# Reading a minibinder interface on a DUF4037 protein

How can a small helical protein suit a surface where greasy side chains, exposed backbone and charges of both signs lie close together? Nonpolar groups favor burial, while polar groups need partners to replace the water they lose. The DUF4037 domain-containing protein from Acidaminococcus intestini poses this problem for a 63-residue minibinder.

Target sequence: MADWMHCDEARLSMAVNGSLFYDAPGAMTETRHRLKTACPRDVWLTKMAHDLFYMAQAGQYNYPRCTARKDLGAMTFSKSGFLFSAMQLIHHLNHAYAPFYKWLYRSVGTLSETYGTLPLFEDLLMTQDTERSMALMEAISGRLSRALMDAGLVPEGVGTFLTEHALYVQAKINDDELRRRNIMEEPRLWKK

Starting binder: MEELYEEARELARKLGNDWPELKAIIAQEAEYWGEEEEQKDYLRHMVRTLRKQLEILEAHEGQ

Here is the predicted structure of the unmutated complex.
């Protein structure tokens, strides 16, 4: 499974339904079922773990590889995936549901806590430079990493890749099946 | 490639989720894209991620 193929599916999901959480038949239906029976804390932890995982896949794994291949389309879609997932995470850290994509950026600016990310989002949206884009995505990731540590969801001293943050958040879920879910299995949902 | 597939499946089994279709999924994507080294890179990423997941779960659940 190639990174850019993984990126493409997440990108299509975001573009089609206006949400970073694409409800593909089957796997998302099963996840929704388990969330309906999970305690409220498990719901927020699951959403945050998904956001963190996709931020890492799009911005930390896929984007640098797409730039190395000079694949302009994949670069754009990976950056968009990072943007959507980061903005959704900020909503979920505020215990708010992320709105339709047309309102997502406007909505993040209305949240009571944005962790200093708003000027970074503005800069990231404006730049076409690949090195600056990577630096900005790392800066946003660092702000949100700090927020997760401050919330007690991730221990101090965890590395810079948000996949590890997603794993720590997922490990705190009470429901055994949600907690032990293979985090890499989510990519299979877009294999058509 | 075979060693990476088997390692990823063994790690998934330890999580309680056997991943028998992994090889078929990777082969379908590989046939379309054709780059073996890119496939290995992603499998290494999977293996590293699943190892870390088990490490974190074992530490958390062992408390």
């Amino acid at each position: 499974m190639a990174d850019w193929m993984h990126c493409d599916e997440a990108r299509l999901s975001m573009a089609v339904n206006g949400s970073l959480f694409y409800d593909a038949p089957g796997a998302m239906t099963e996840t929704r079922h388990r969330l309906k029976t999970a305690c409220p804390r498990d719901v927020w932890l699951t959403k945050m773990a998904h956001d963190l995982f996709y931020m890492a896949q799009a911005g930390q794994y896929n984007y640098p590889r797409c730039t190395a291949r000079k694949d302009l389309g994949a670069m754009t879609f990976s950056k968009s995936g990072f943007l959507f997932s980061a903005m959704q995470l900020i909503h979920h850290l505020n215990h708010a549901y992320a709105p339709f994509y047309k309102w997502l950026y406007r909505s993040v600016g209305t949240l009571s806590e944005t962790y200093g990310t708003l000027p970074l989002f503005e800069d990231l949206l404006m730049t076409q430079d690949t090195e600056r884009s990577m630096a900005l995505m790392e800066a946003i990731s660092g702000r949100l990493s700090r927020a997760l540590m401050d919330a007690g969801l991730v221990p101090e001293g965890v590395g810079t890749f948000l996949t590890e943050h997603a794993l720590y958040v997922q490990a705190k879920i009470n429901d055994d099946e949600l907690r032990r879910r293979n985090i890499m299995e989510e990519p299979r949902l877009w294999k058509k | 490639m075979e060693e990476l597939y088997e390692e990823a499946r063994e790690l998934a089994r330890k999580l309680g989720n056997d991943w028998p279709e992994l090889k078929a999924i990777i082969a379908q994507e590989a046939e379309y894209w054709g780059e073996e080294e890119e496939q290995k890179d992603y499998l290494r990423h999977m293996v590293r991620t699943l190892r870390k997941q088990l490490e974190i779960l074992e530490a958390h659940e062992g408390q």

Every structure and binding effect here is computed, and none of these binders has been made or tested.

At the start, the binder's helix 3 runs from the target's Y61, R65 and R69, past L167 and M184, to R179 and R180. Helices 1 and 2 and the loop between them meet the target's R180 to E185 stretch. Mutations are always in the binder, and each trial is compared with the best design so far.

## Helix 3 and its target partners

Trial 1. What does I26M/Y32L/Q53Y/L57E do to the starting design?

Prediction: Affinity decreases sharply, and no reliable bound arrangement emerges. The binder's Q53 originally hydrogen-bonds to the backbone of target R181 and I183, while its L57 rests against target A171, R179 and R180. A rigid tyrosine may fit poorly, and glutamate sacrifices nonpolar surface. The helix 2 residues I26 and Y32 start without steady contacts, but no single mutation can be blamed.

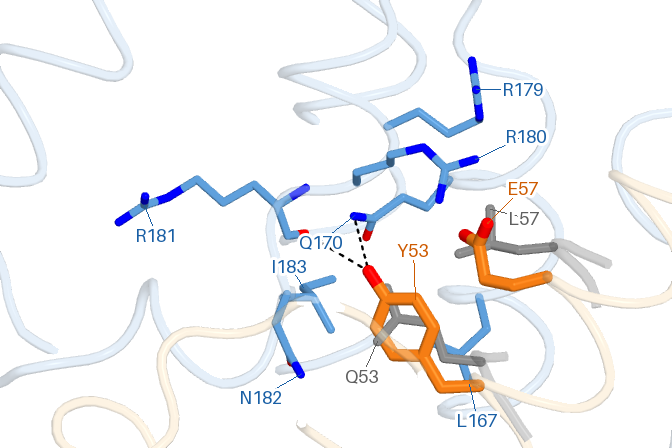
Q53Y and L57E are shown with target L167 and R179 to I183, with old side chains gray, new ones orange and target residues blue. These views use one predicted model apiece and draw its polar contacts as dashes; the text goes by what most predictions agree on, which may be fewer bonds.

Trial 2. How does E38Q/I56K, toward opposite ends of helix 3, fare?

Prediction: There is a large decrease in affinity, with no dependable pose. Glutamine removes the charge that pairs the binder's E38 with target R69. Lysine puts a charge where the binder's I56 lies against target L167 and Y168. Either could be costly.

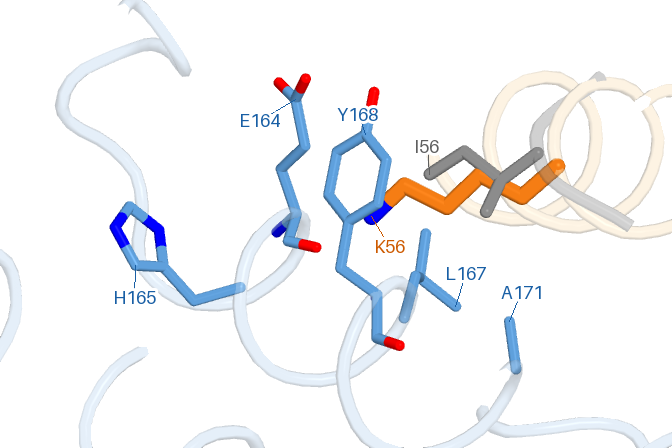
I56K is laid onto the earlier design's pose, with target E164, L167, Y168 and A171.

Trial 3. What follows from E29I/I56W, in helices 2 and 3?

Prediction: Affinity again decreases greatly, and the binder's placement is uncertain. Its E29 has no steady contact to lose, which casts suspicion on position 56. Tryptophan is hydrophobic, but its broad ring may not fit against target L167 and Y168 as isoleucine does.

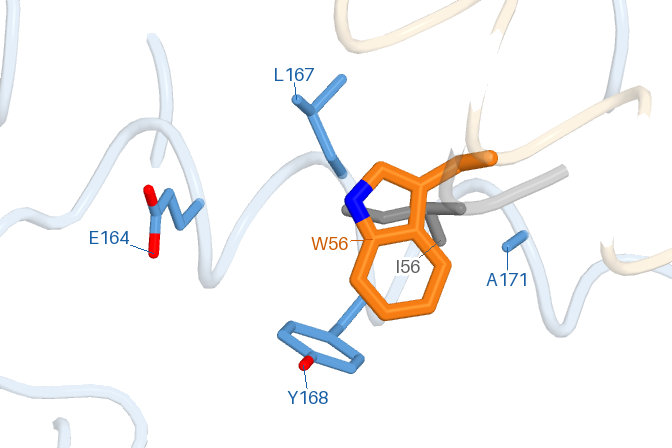
I56W appears with target E164, L167, Y168 and A171.

Trial 4. What happens with E29D/W33V, both in helix 2?

Prediction: Affinity decreases. Neither original residue holds the target steadily, and the new valine only grazes target R69. The pose shifts: the binder's L15 leaves target N182 as N17 meets it, and W19 leaves target M184 and E185. Losing a large ring may alter how the helices sit, though the contacts do not settle the cause.

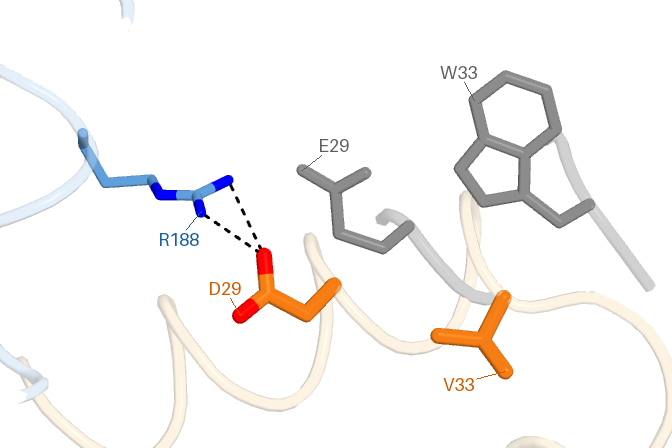
W33V and E29D are shown with target R188, the old binder laid onto the new pose.

Trial 5. How does helix 3 respond to E38V/L50E?

Prediction: The pair decreases affinity. Valine cannot keep the salt bridge to target R69. The binder's L50 lies against target M184, whereas glutamate only brushes N182. The pose moves, and the binder's K14 loses its backbone hydrogen bond to target R180. A carboxylate is plausibly a poor substitute for leucine beside methionine.

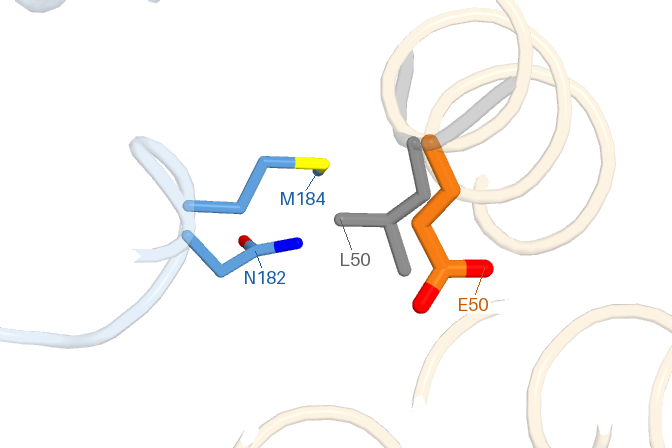
L50E is drawn with target N182 and M184.

Trial 6. What is the effect of A12R/L57F, in helices 1 and 3?

Prediction: A steep decrease in affinity comes with no trustworthy pose. The binder's small A12, which skims target N182, becomes long and charged. Phenylalanine keeps position 57 nonpolar but changes its shape against target A171, R179 and R180. Together with trial 1, this tentatively suggests that leucine's shape matters.

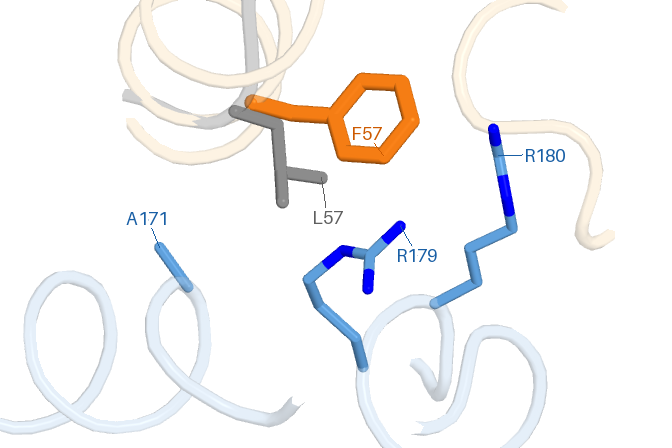
L57F is shown with target A171, R179 and R180.

## Around the target's R180 to E185 stretch

Trial 7. Where does I25V/Q53S, in helices 2 and 3, leave the design?

Prediction: Affinity increases, making this the best design so far. Serine still touches target L167 but gives up glutamine's backbone hydrogen bonds. Valine grazes target M184, where isoleucine grazed R188. In a shifted pose, the binder's Y32 meets target C66 and hydrogen-bonds to D71, and its N17 hydrogen-bonds to target N182. The smaller side chains may allow this reseating, and both carry forward.

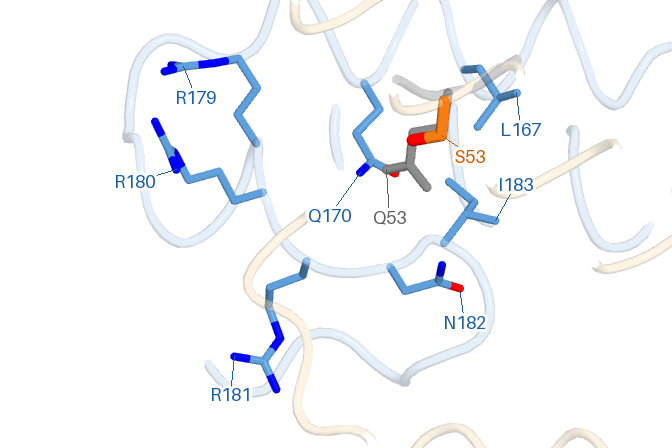
Q53S appears with target L167, Q170 and R179 to I183.

Trial 8. What comes of adding D18I/M46R, in the first loop and helix 3?

Prediction: Affinity is essentially unchanged, and the pair is not kept. Isoleucine makes only a glancing contact with target E185. Arginine retains methionine's contact with target M184 and adds target F53, so its long hydrocarbon stem may serve much the same purpose.

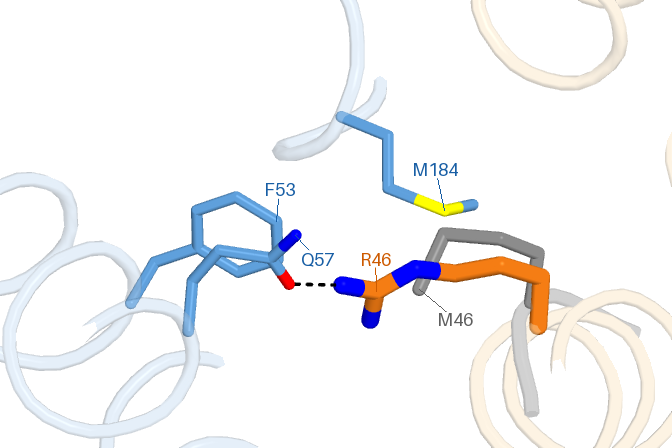
M46R is drawn with target F53, Q57 and M184.

Trial 9. How does E21D/L50D, in helices 2 and 3, compare?

Prediction: Affinity decreases substantially. At binder position 21, the shorter aspartate loses a salt bridge to target R188 yet stays near the like-charged E185. At position 50, a hydrogen bond to target N182 replaces packing against M184. As in trial 5, an acid here accompanies a loss, suggesting that nonpolar cover is worth more.

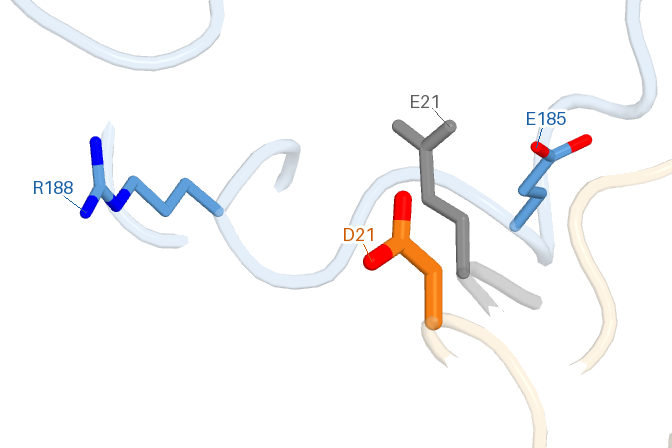
E21D is shown with target E185 and R188.

Trial 10. What does E21Q/K52Y do in the same two helices?

Prediction: The result is a decrease in affinity. Glutamine removes the repulsion with target E185, but also the salt bridge to R188. Tyrosine adds contact with target Y168 while forfeiting lysine's salt bridge to E164, and the binder's L57 slips off target A171. The added ring contact apparently does not cover these losses.

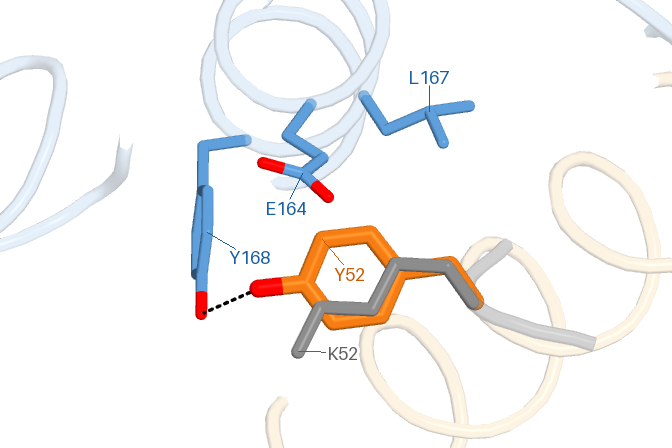
K52Y appears with target E164, L167 and Y168.

## The ends of helix 3 and the middle of helix 2

Trial 11. What results from V25Q/H60R, in helix 2 and late in helix 3?

Prediction: Affinity increases, and both mutations join the best design so far. Glutamine reaches farther than valine, lying against target M184 and hydrogen-bonding to N182. Arginine keeps histidine's hydrogen bond to the backbone of target A171 and packs against R179, despite their like charges. The binder's D41 loses its links to target Y61 and R65, but the added reach at the mutated positions may outweigh that.

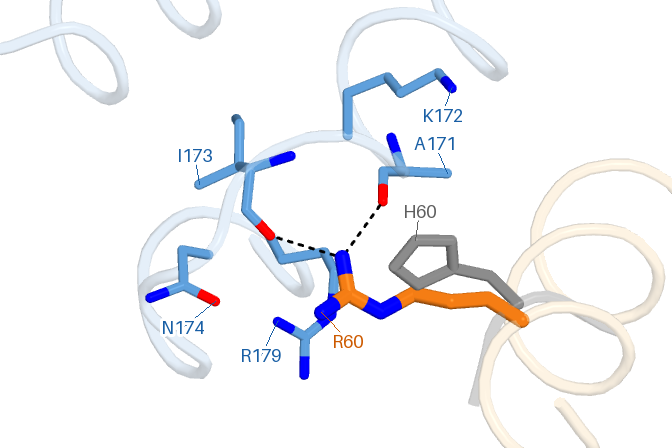
H60R is drawn with target A171 to N174 and R179.

Trial 12. How does E38I/H45F fare in the first half of helix 3?

Prediction: Affinity decreases markedly. Phenylalanine keeps histidine's contacts with target Y61 and F161 and spreads to target F53, Q57, T163 and M184. However, isoleucine touches target R69 without pairing with its charge, and the binder's Q25 loses target N182 and M184. Broader contact at one position need not improve the whole interface.

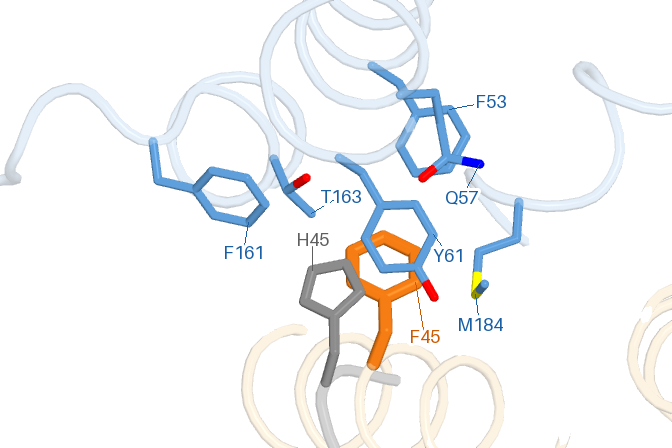
H45F is shown with target F53, Q57, Y61, F161, T163 and M184.

Trial 13. What is the outcome of Q25I/D41E/H45N/R60H?

Prediction: This set brings a large decrease in affinity. Isoleucine meets target R188 instead of N182 and M184, and glutamate finds no steady partner. Asparagine hardly reaches target Y61, which the binder's W33 also leaves. Histidine keeps the bond to target A171's backbone but loses arginine's packing on R179. Several losses probably add up.

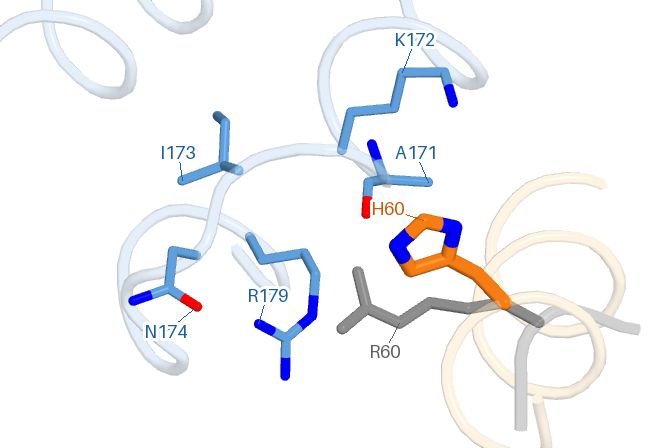
R60H appears with target A171 to N174 and R179.

Trial 14. What about E21K/Q25L/D41E/S53K, across helices 2 and 3?

Prediction: Affinity increases, and all four mutations carry forward. The binder's K53 keeps serine's contact with target L167, lies along R180, and hydrogen-bonds to Q170 and the backbone of R179, R180 and R181. A flexible chain tipped with a positive charge suits such carbonyl oxygens.

The binder's K21 has no steady partner but removes an acid near target E185. Its L25 trades the hydrogen bond to target N182 for packing across M184 and E185. Its E41 forms a salt bridge to target R65, unlike in trial 13, so that pairing seems to depend on context. The credit belongs to the set.

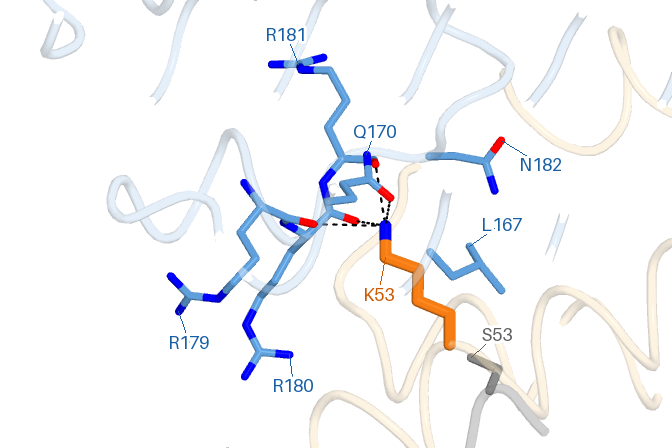
S53K is drawn with target L167, Q170 and R179 to N182.

## The target's Y61 patch and the binder's flanks

Trial 15. What does L25V/E29H/Y42Q/H45M do to helices 2 and 3?

Prediction: Affinity decreases heavily. Glutamine and methionine both still touch target Y61, but the binder loses Y42's backbone hydrogen bond to it, along with H45's hydrogen bond to target Q57 and contact with F161. Valine reaches target M184 but not E185, and H29 has no steady partner. The binder's Y32 and W33 also lose contacts, suggesting that this whole patch loosens.

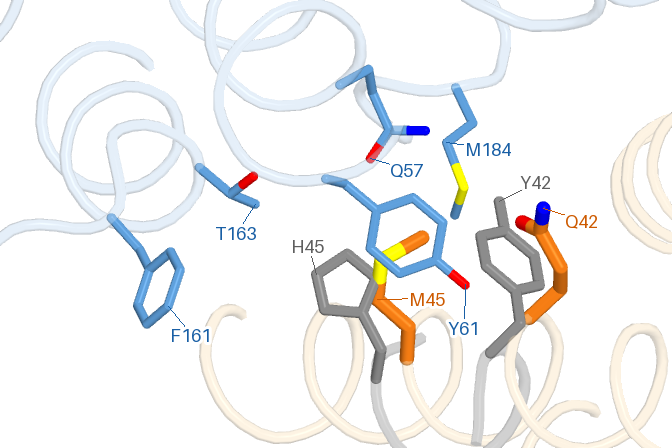
H45M and Y42Q are shown with target Q57, Y61, F161, T163 and M184.

Trial 16. How does the design respond to L22F/E29D/Y42E/I56V?

Prediction: A large decrease in affinity leaves no credible pose. Phenylalanine adds bulk where the binder's L22 meets target N182, and aspartate shortens a residue that only skims target M184. Glutamate replaces a ring lying against target Y61, while valine trims the side chain facing target L167 and Y168. Any of these could contribute.

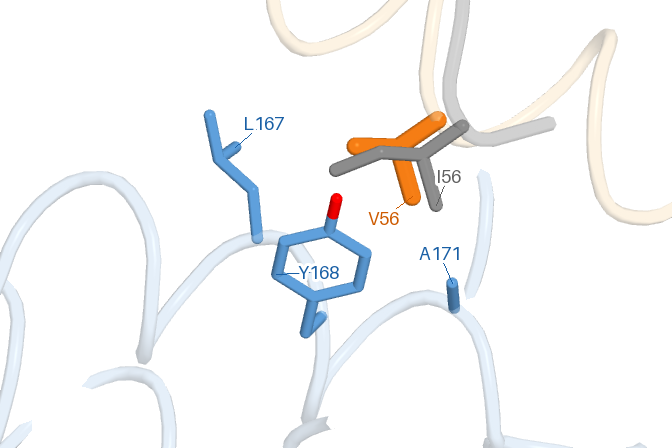
I56V appears with target L167, Y168 and A171.

Trial 17. What follows from N17Y/K21E/E29F/E41D?

Prediction: Affinity decreases strongly. In the binder's loop, tyrosine keeps the hydrogen bond to target R180's backbone and adds contacts with R181 and N182. Phenylalanine settles on target M184, aspartate still pairs with target R65, and E21 has no steady partner. The binder's K53 loses its bond to target R180's backbone, and L22 and T49 lose packing, but the contacts do not fully explain so large a drop.

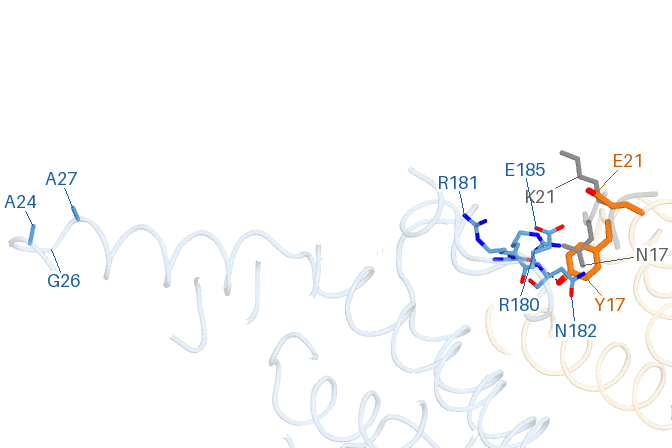
N17Y and K21E are drawn with target R180, R181, N182 and E185.

## What this target wants

The best design overall comes from trial 14 and differs from the start by E21K/I25L/D41E/Q53K/H60R. Its predicted affinity is far higher, and its interface is modelled with confidence.

Final binder: MEELYEEARELARKLGNDWPKLKALIAQEAEYWGEEEEQKEYLRHMVRTLRKKLEILEAREGQ

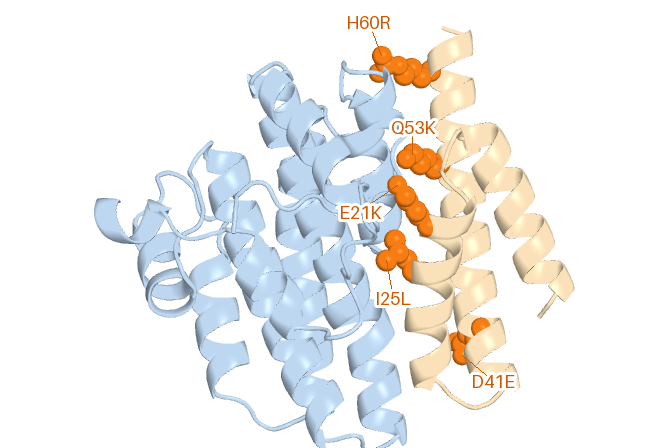
The whole final complex shows the target in pale blue, the binder in pale orange and the side chains that differ from the start as orange spheres.

Because mutations come in groups, preferences at individual positions remain inferences. The predictions favor a binder whose helix 3 carries most of the interface. Medium-sized aliphatic residues suit its far end, with I56 against target L167 and Y168, and L57 against target A171, R179 and R180. Nearby, the binder's K52 lies along target E164, K53 reaches the backbone of target R179 to R181, and R60 bonds to target A171's backbone.

Around target Y61, the predictions favor the binder's rings W33, Y42 and H45, with Y32 reaching target C66 and D71. Acids at binder positions 38, 41 and 61 match target R69, R65 and R180. Target M184 suits the hydrocarbon of binder L25 and M46, while the binder's N17 offers a hydrogen bond to target R180's backbone.

The predictions argue against acids at binder position 50, uncharged replacements for E38, and the substitutions tried at 42, 45, 56 and 57. They also disfavor adding large rings merely to gain contact when existing salt bridges and hydrogen bonds are lost along the way.